# Nanobody recognition of an archaeal Mrr domain protein

The target is a type IV restriction endonuclease Mrr domain-containing protein from a Candidatus Bathyarchaeota archaeon, possibly a single domain of it.

Target sequence: MISKEESPETPRELEEDLRKIIADMLSIFRFQIEISKEIQGRSGIMHEVDIVAEKKDDHSPTRLLIKCKSLMEETFLRLDEVLCFWAQLFDASADRGVIVTTCKVSEPAIKFAEHHQILILTARRPTELRYKILESELFQPKMN

Starting nanobody (VHH): EVQLVESGGGLVQAGGSLRLSCVASGITLSDSVLAWYRQPPGNERDWVATIYKEEKFYADSVKGRFTVSRDNAKNTLYLQMNSLEPEDTATYYCWDYDNKIWGQGTLVTVSS

The predicted pose of the binder on its target:
Amino acid sequence: MISKEESPETPRELEEDLRKIIADMLSIFRFQIEISKEIQGRSGIMHEVDIVAEKKDDHSPTRLLIKCKSLMEETFLRLDEVLCFWAQLFDASADRGVIVTTCKVSEPAIKFAEHHQILILTARRPTELRYKILESELFQPKMN
Amino acid sequence: EVQLVESGGGLVQAGGSLRLSCVASGITLSDSVLAWYRQPPGNERDWVATIYKEEKFYADSVKGRFTVSRDNAKNTLYLQMNSLEPEDTATYYCWDYDNKIWGQGTLVTVSS
Repeated sequence: MISKEESPETPRELEEDLRKIIADMLSIFRFQIEISKEIQGRSGIMHEVDIVAEKKDDHSPTRLLIKCKSLMEETFLRLDEVLCFWAQLFDASADRGVIVTTCKVSEPAIKFAEHHQILILTARRPTELRYKILESELFQPKMN
Repeated sequence: EVQLVESGGGLVQAGGSLRLSCVASGITLSDSVLAWYRQPPGNERDWVATIYKEEKFYADSVKGRFTVSRDNAKNTLYLQMNSLEPEDTATYYCWDYDNKIWGQGTLVTVSS
């Protein structure tokens, strides 16, 4: 555990903490992780992505793109951020998108993400993220 | 044959305790990511606890009351449930994330 309670963290520092935690958790669940990766979309355009996570041993390949976002000033994660990420997911042929944030999320952004099955994980502090991930549908196994 | 078999469920009064077991055959649990899930009547399946090596994780609703553990010699995953509440009533399932196999479930009923 890193000691962060002594000074306010910047949005960039909070984003790095989120990135480390979700990467660690996904690695425990056998995802192959690439951090700060550029990937070529179907359009030919290169997309810079915080995390690309893939499972090697899955019969149904799972390719996740993860965006980690933190903002200052008690601002909201807005719809335009989610729209941009959605376009990246489509162009990069991702199976699922995950947004991890310490921010409040605007109602339009939530509604759009839910409709398009983009998972938003909100953690007031990065340390809460582990539990949010384990509670989420991301790791909900199917019953058969 | 590969399977997970849960046991230890039953009827208990609020405030009571139960210990659930999940015994594996045909596979070795020692290095797997193992979890307990529960499905309350008429609801979706909820995550309860996960264990990987020495790391243990719990849902907020059970933290401090439930303990997950593993006995590698017996190839068994355990869930010790203390201070049970009526809201803990559910069928409890073990899950092996690496081998992608569920147990058959064991019913826990907590009466008030």

The site includes the target's helical residues Ile28, Phe29, Arg130, Tyr131, Leu134 and Glu135, strand residue Lys55, and loop residues Arg30, Asp57, Asp58 and Phe139 to Met143. Numbering runs sequentially along each chain, without an antibody scheme.

All complexes here are computed models, and the binding outcomes are predictions drawn from them, not measurements. Each trial mutates the baseline, the best nanobody so far. The first baseline has no reliably modelled binding orientation.

## CDR2 and CDR3 across the site

Trial 1 combines p.Tyr58Asp in CDR2 with p.Asp98Tyr in CDR3. Predicted affinity is much higher, and this becomes the baseline. The nanobody now docks convincingly, its Tyr98 hydrogen-bonding to the target's Ile28 backbone and resting against Arg30. Binder Asp58 only grazes target Tyr131, so the new tyrosine is the likelier contributor.

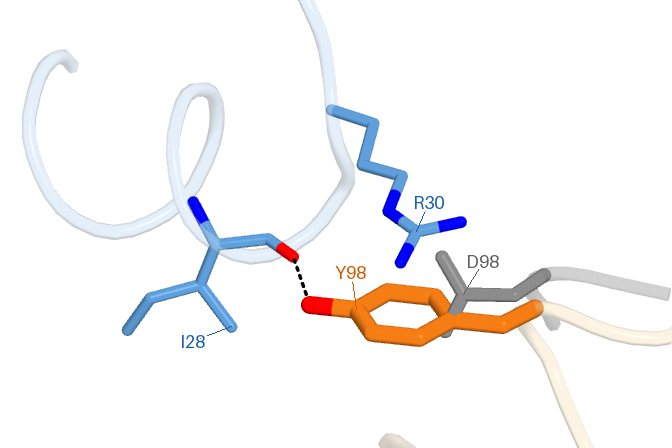
The p.Asp98Tyr mutation beside target Ile28 and Arg30, with the old side chain gray, the new one orange and target residues blue. In every panel, a dashed line is a polar contact in that particular model; the text goes by what most predictions agree on, which may be fewer bonds.

Trial 2 makes p.Thr50Tyr in CDR2, with p.Tyr97Arg and p.Tyr98Leu in CDR3. Computed binding drops sharply, and no dependable pose remains. In the baseline, binder Thr50 lies against target Leu134, and binder Tyr97 against target Phe29 and Phe139. Arginine plausibly suits those nonpolar rings poorly, and leucine lacks the hydroxyl of Tyr98, but the effects cannot be separated.

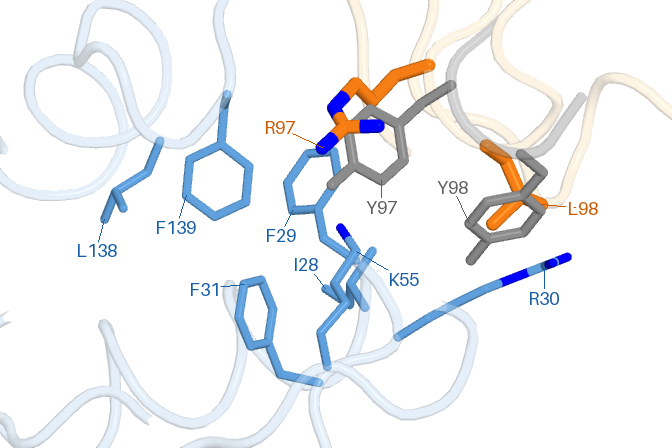
The p.Tyr97Arg and p.Tyr98Leu mutations near target Ile28, Phe29, Arg30 and Phe139.

In trial 3, CDR2 receives p.Glu55Pro, p.Phe57Asp and p.Asp58Asn, and the modelled interface deteriorates badly. The binder's Phe57 covers target Arg130, Tyr131 and Leu134. Its replacement forms a salt bridge with Arg130, which binder Pro55 also touches, while Asn58 makes no lasting contact. The pose shifts, and framework Trp47 leaves target Leu134 and Glu135. An ion pair seems a poor substitute for broad ring packing.

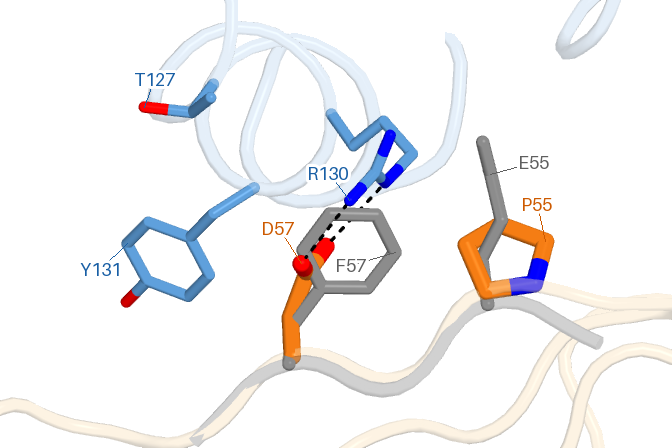
The p.Phe57Asp and p.Glu55Pro mutations near target Thr127, Arg130 and Tyr131, with the old binder laid onto the new pose.

## The surface around target Pro141

Trial 4 joins p.Ala59Asn in CDR2 to p.Trp95Tyr and p.Tyr97Phe in CDR3. Predicted affinity is essentially unchanged, so the baseline stays. Binder residue 59 still only skims target Glu135, and residue 95 still sets a ring against target Pro141. Binder Phe97 keeps both target phenylalanines and adds Pro141, without evident net benefit.

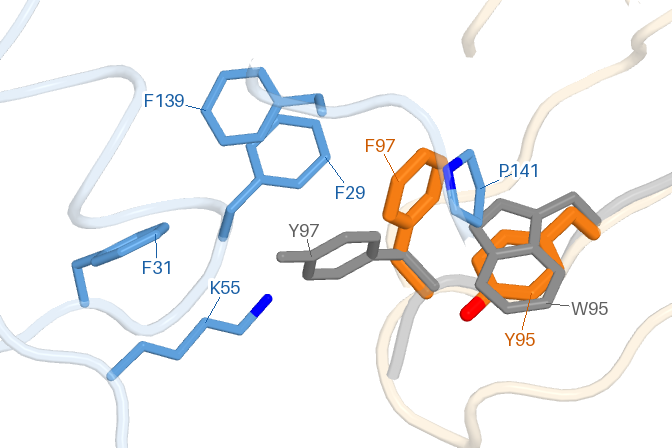
The p.Tyr97Phe and p.Trp95Tyr mutations near target Phe29, Phe139 and Pro141.

Trial 5 pairs p.Trp95Thr with p.Tyr97Phe. The modelled interface improves, and both are carried forward. Binder Phe97 again reaches target Pro141, from which the smaller Thr95 largely withdraws. In the framework, Tyr37 trades target Pro141 for Gln140, and Trp102 gains packing on Gln140 and a hydrogen bond to the Pro141 backbone, although Arg45 loses its bond to Gln140. Binder Asp60 also escapes the like charge of target Glu135. Comparison with trial 4 suggests that less bulk at 95 lets this loop settle against the framework.

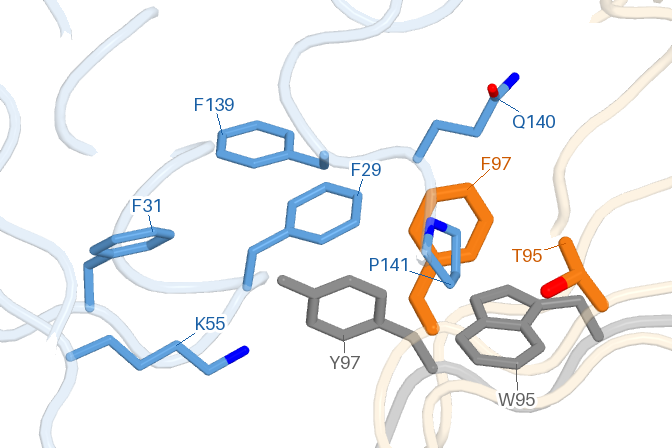
The p.Tyr97Phe and p.Trp95Thr mutations near target Phe29, Phe139, Gln140 and Pro141.

## The helical patches and the rim

With p.Tyr52His and p.Phe57Tyr in CDR2, trial 6 leaves computed binding about level, and neither is kept. Binder residue 52 still meets target Ile28, and residue 57 still spans target Arg130, Tyr131 and Leu134. Each ring apparently does its predecessor's job.

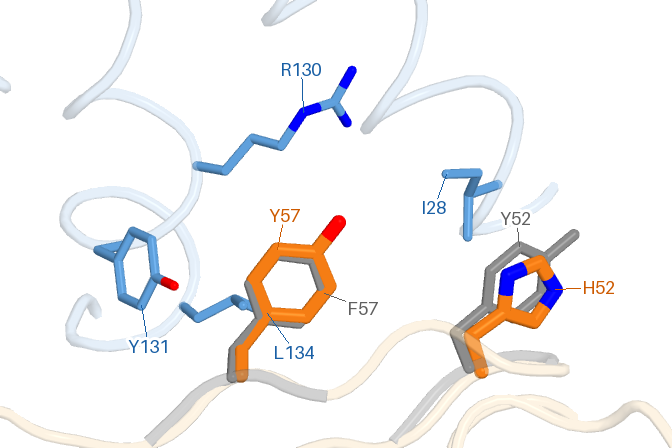
The p.Phe57Tyr and p.Tyr52His mutations near target Ile28, Arg130, Tyr131 and Leu134.

Trial 7 tests p.Asp58Thr with p.Lys100Leu in CDR3. Predicted affinity hardly moves, and the baseline stands. Binder residue 58 remains marginal. Binder Lys100 only brushes target Lys55, Pro141 and Asn144, whereas leucine packs against Pro141. That gain may be cancelled as binder Trp102 loses contact with target Gln140 and its hydrogen bond to the Lys142 backbone.

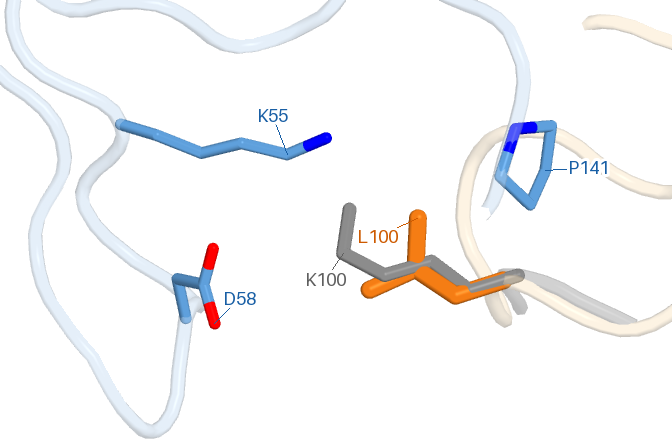
The p.Lys100Leu mutation near target Lys55, Asp58 and Pro141.

Trial 8 brings p.Leu29Ile and p.Val33Pro in CDR1 together with p.Phe57Tyr. The variant is superior by the score and becomes the baseline. Its contacts do not explain why: binder residue 29 has no stable partner before or after, residue 33 still lies against target Phe29, and residue 57 keeps its partners. Proline might stiffen CDR1, but no mutation can be credited alone.

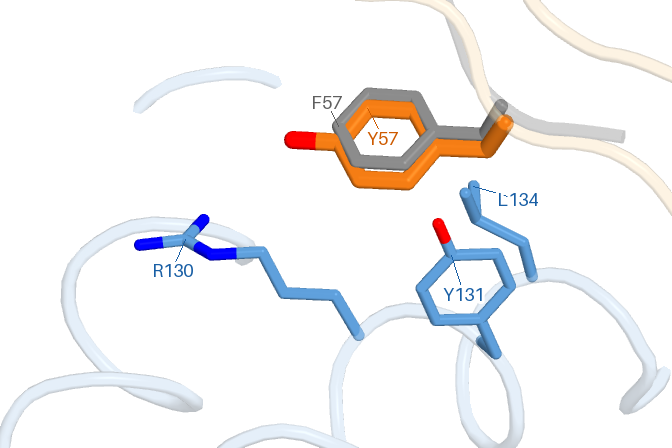
The p.Phe57Tyr mutation against target Arg130, Tyr131 and Leu134.

## Target Ile28, Phe29 and Arg30

Trial 9 introduces p.Asp58Tyr and p.Tyr98Thr, and computed binding goes down steeply. Binder residue 58 stays peripheral. Binder Thr98 loses the hydrogen bond to target Ile28 and scarcely reaches Arg30, while Trp102 loses its bond to target Lys142. A hydroxyl at 98 probably needs tyrosine's length to be useful.

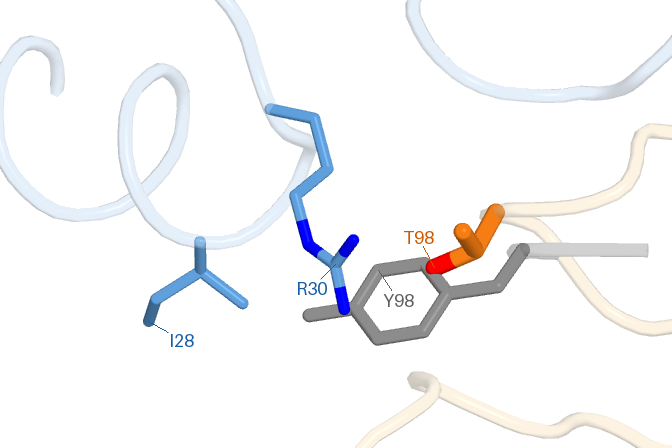
The p.Tyr98Thr mutation beside target Ile28 and Arg30.

After p.Pro33Asn and p.Tyr98Arg in trial 10, predicted affinity is far lower, and the model cannot place the nanobody with confidence. Asparagine puts a polar group where binder Pro33 meets target Phe29. Arginine removes the Tyr98 ring and could repel target Arg30. Either might be responsible.

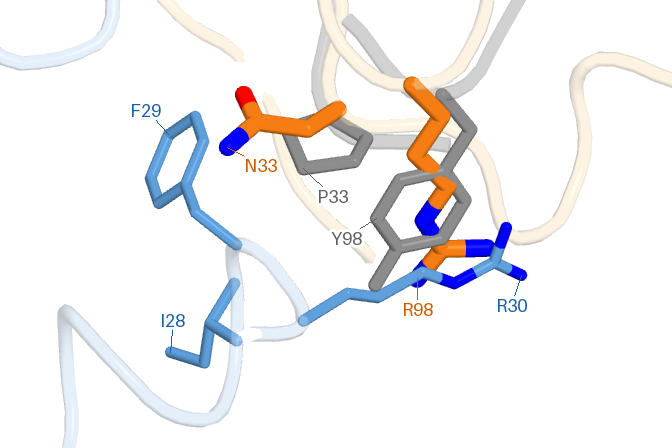
The p.Tyr98Arg and p.Pro33Asn mutations near target Ile28, Phe29 and Arg30, with the variant laid onto the baseline pose.

Trial 11, p.Pro33Thr with p.Tyr52Arg, is greatly inferior by the score. Binder residue 33 switches from target Phe29 to Ile28. Binder Arg52 keeps contact with Ile28 and forms a salt bridge with target Asp24, but approaches the positive target Arg130. In CDR3, Phe97 loses target Phe139 and Tyr98 loses its hydrogen bond. The new ion pair seems unable to repay these disturbances.

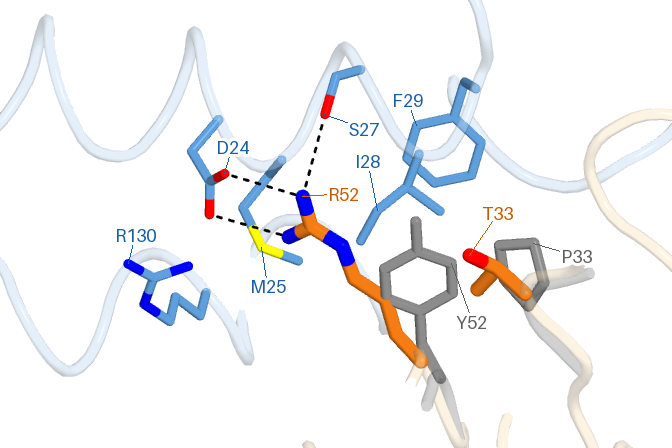
The p.Tyr52Arg and p.Pro33Thr mutations near target Asp24, Ile28, Phe29 and Arg130.

## Target Tyr131, Phe139 and their neighbors

Trial 12 applies p.Tyr57Gly and p.Thr95Val. The modelled interface deteriorates severely, leaving no credible pose. Valine is close in size to binder Thr95, which has little contact with target Pro141. Glycine removes the whole side chain covering target Arg130, Tyr131 and Leu134, making it the stronger suspect.

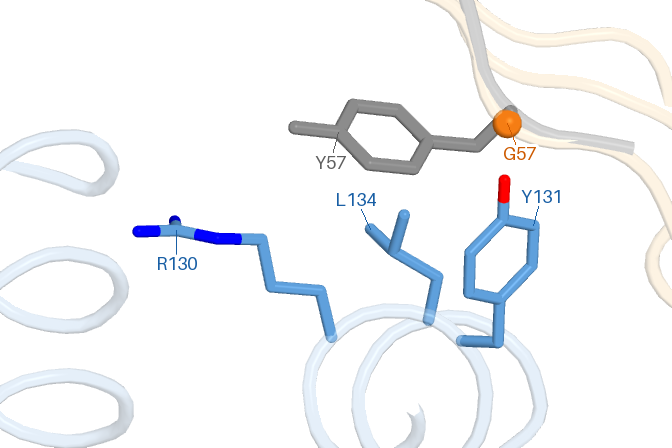
The p.Tyr57Gly mutation near target Arg130, Tyr131 and Leu134, with the variant laid onto the baseline pose.

In trial 13, p.Tyr57Phe, p.Phe97Thr and p.Tyr98Phe together give much lower predicted affinity. Binder residue 57 loses target Tyr131, and residue 97 loses target Phe139. Binder Phe98 lies against target Ile28, Phe29 and Arg30 but has no hydroxyl for the backbone hydrogen bond. Since earlier baselines carry Phe57, the CDR3 losses probably matter more.

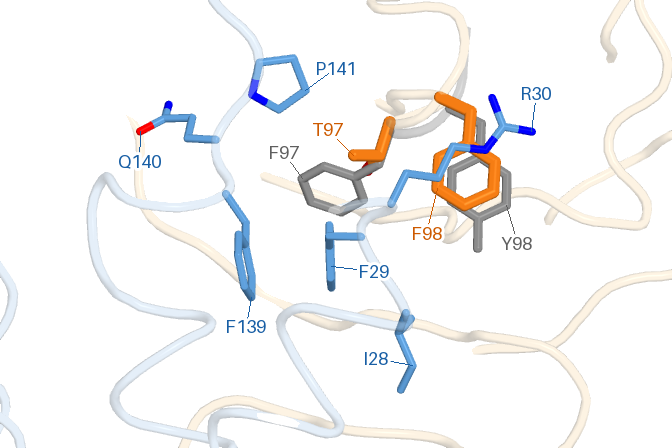
The p.Phe97Thr and p.Tyr98Phe mutations near target Ile28, Phe29, Arg30 and Phe139.

Trial 14 couples p.Asp58Val with p.Phe97Leu, and computed binding falls markedly. Binder residue 58 remains at the fringe of target Tyr131. Binder Leu97 keeps target Phe29 and Pro141 but misses Phe139, and extra packing by binder Tyr98 and Lys100 does not compensate. Hydrophobicity alone appears insufficient at 97.

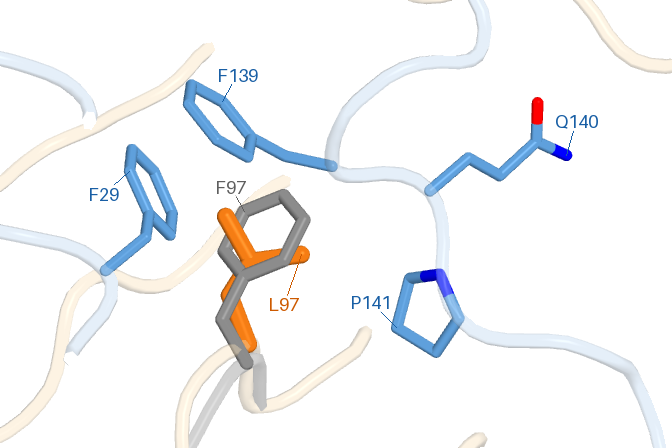
The p.Phe97Leu mutation among target Phe29, Phe139 and Pro141.

For trial 15, with p.Asp58Trp and p.Phe97His, predicted affinity is about the same, and the baseline is retained. Binder Trp58 makes fuller contact with target Tyr131. Binder His97 keeps target Phe29 and Pro141 and exchanges packing on Phe139 for a hydrogen bond to its backbone. A flat ring that still engages Phe139 may suffice, though the tryptophan could be masking a cost.

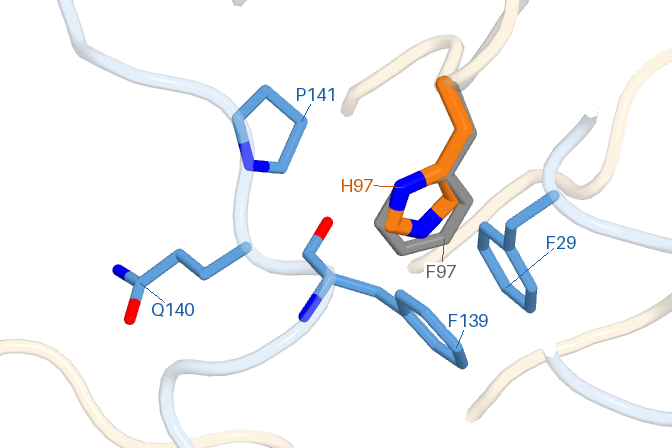
The p.Phe97His mutation among target Phe29, Phe139 and Pro141.

Trial 16 combines p.Tyr52Thr, p.Phe97Leu and p.Tyr98Ser. The result is far inferior by the score. Binder Thr52 nearly loses target Ile28, and Leu97 again misses target Phe139. Binder Ser98 touches target Arg30 without bonding to Ile28. The smaller side chains seem to lack the reach of the rings they replace.

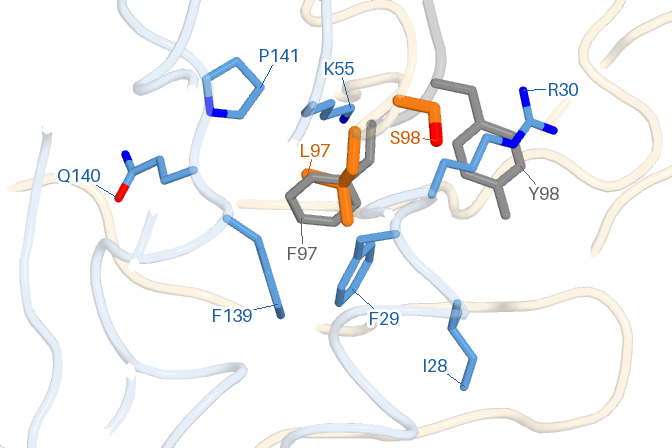
The p.Phe97Leu and p.Tyr98Ser mutations near target Ile28, Phe29, Arg30 and Phe139.

## The whole interface

The best design is that of trial 8, with a confidently modelled interface and much higher predicted affinity than the start. It carries p.Leu29Ile, p.Val33Pro, p.Phe57Tyr, p.Tyr58Asp, p.Trp95Thr, p.Tyr97Phe and p.Asp98Tyr.

Its sequence: EVQLVESGGGLVQAGGSLRLSCVASGITISDSPLAWYRQPPGNERDWVATIYKEEKYDADSVKGRFTVSRDNAKNTLYLQMNSLEPEDTATYYCTDFYNKIWGQGTLVTVSS

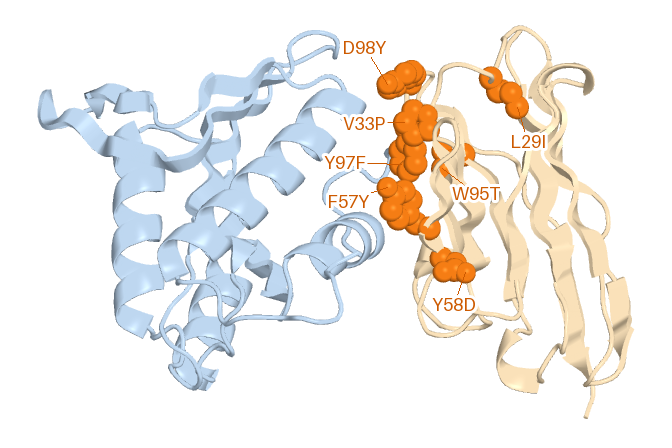
The final complex, with the target pale blue, the binder pale orange and side chains that differ from the start as orange spheres.

The predictions favor aromatic side chains at three binder positions. Position 98 suits tyrosine, which bonds to the target's Ile28 backbone and lies against Arg30. Position 97 suits phenylalanine, or perhaps histidine, between target Phe29, Phe139 and Pro141. Position 57 suits tyrosine or phenylalanine over target Arg130, Tyr131 and Leu134.

Around these, the models favor a ring at binder position 52 against target Ile28, proline at 33 against target Phe29, and a compact threonine at 95. Binder Thr50 and Trp47 cover target Leu134, while framework Tyr37, Arg45 and Trp102 hold the target's Gln140 to Met143 loop. Binder Lys100 forms salt bridges with target Asp57 and Asp58 but appears replaceable, and binder position 58 seems permissive.

The predictions disfavor replacing the central rings with small, aliphatic or charged side chains, even for a new salt bridge, although these lessons all rest on mutations tested in combination.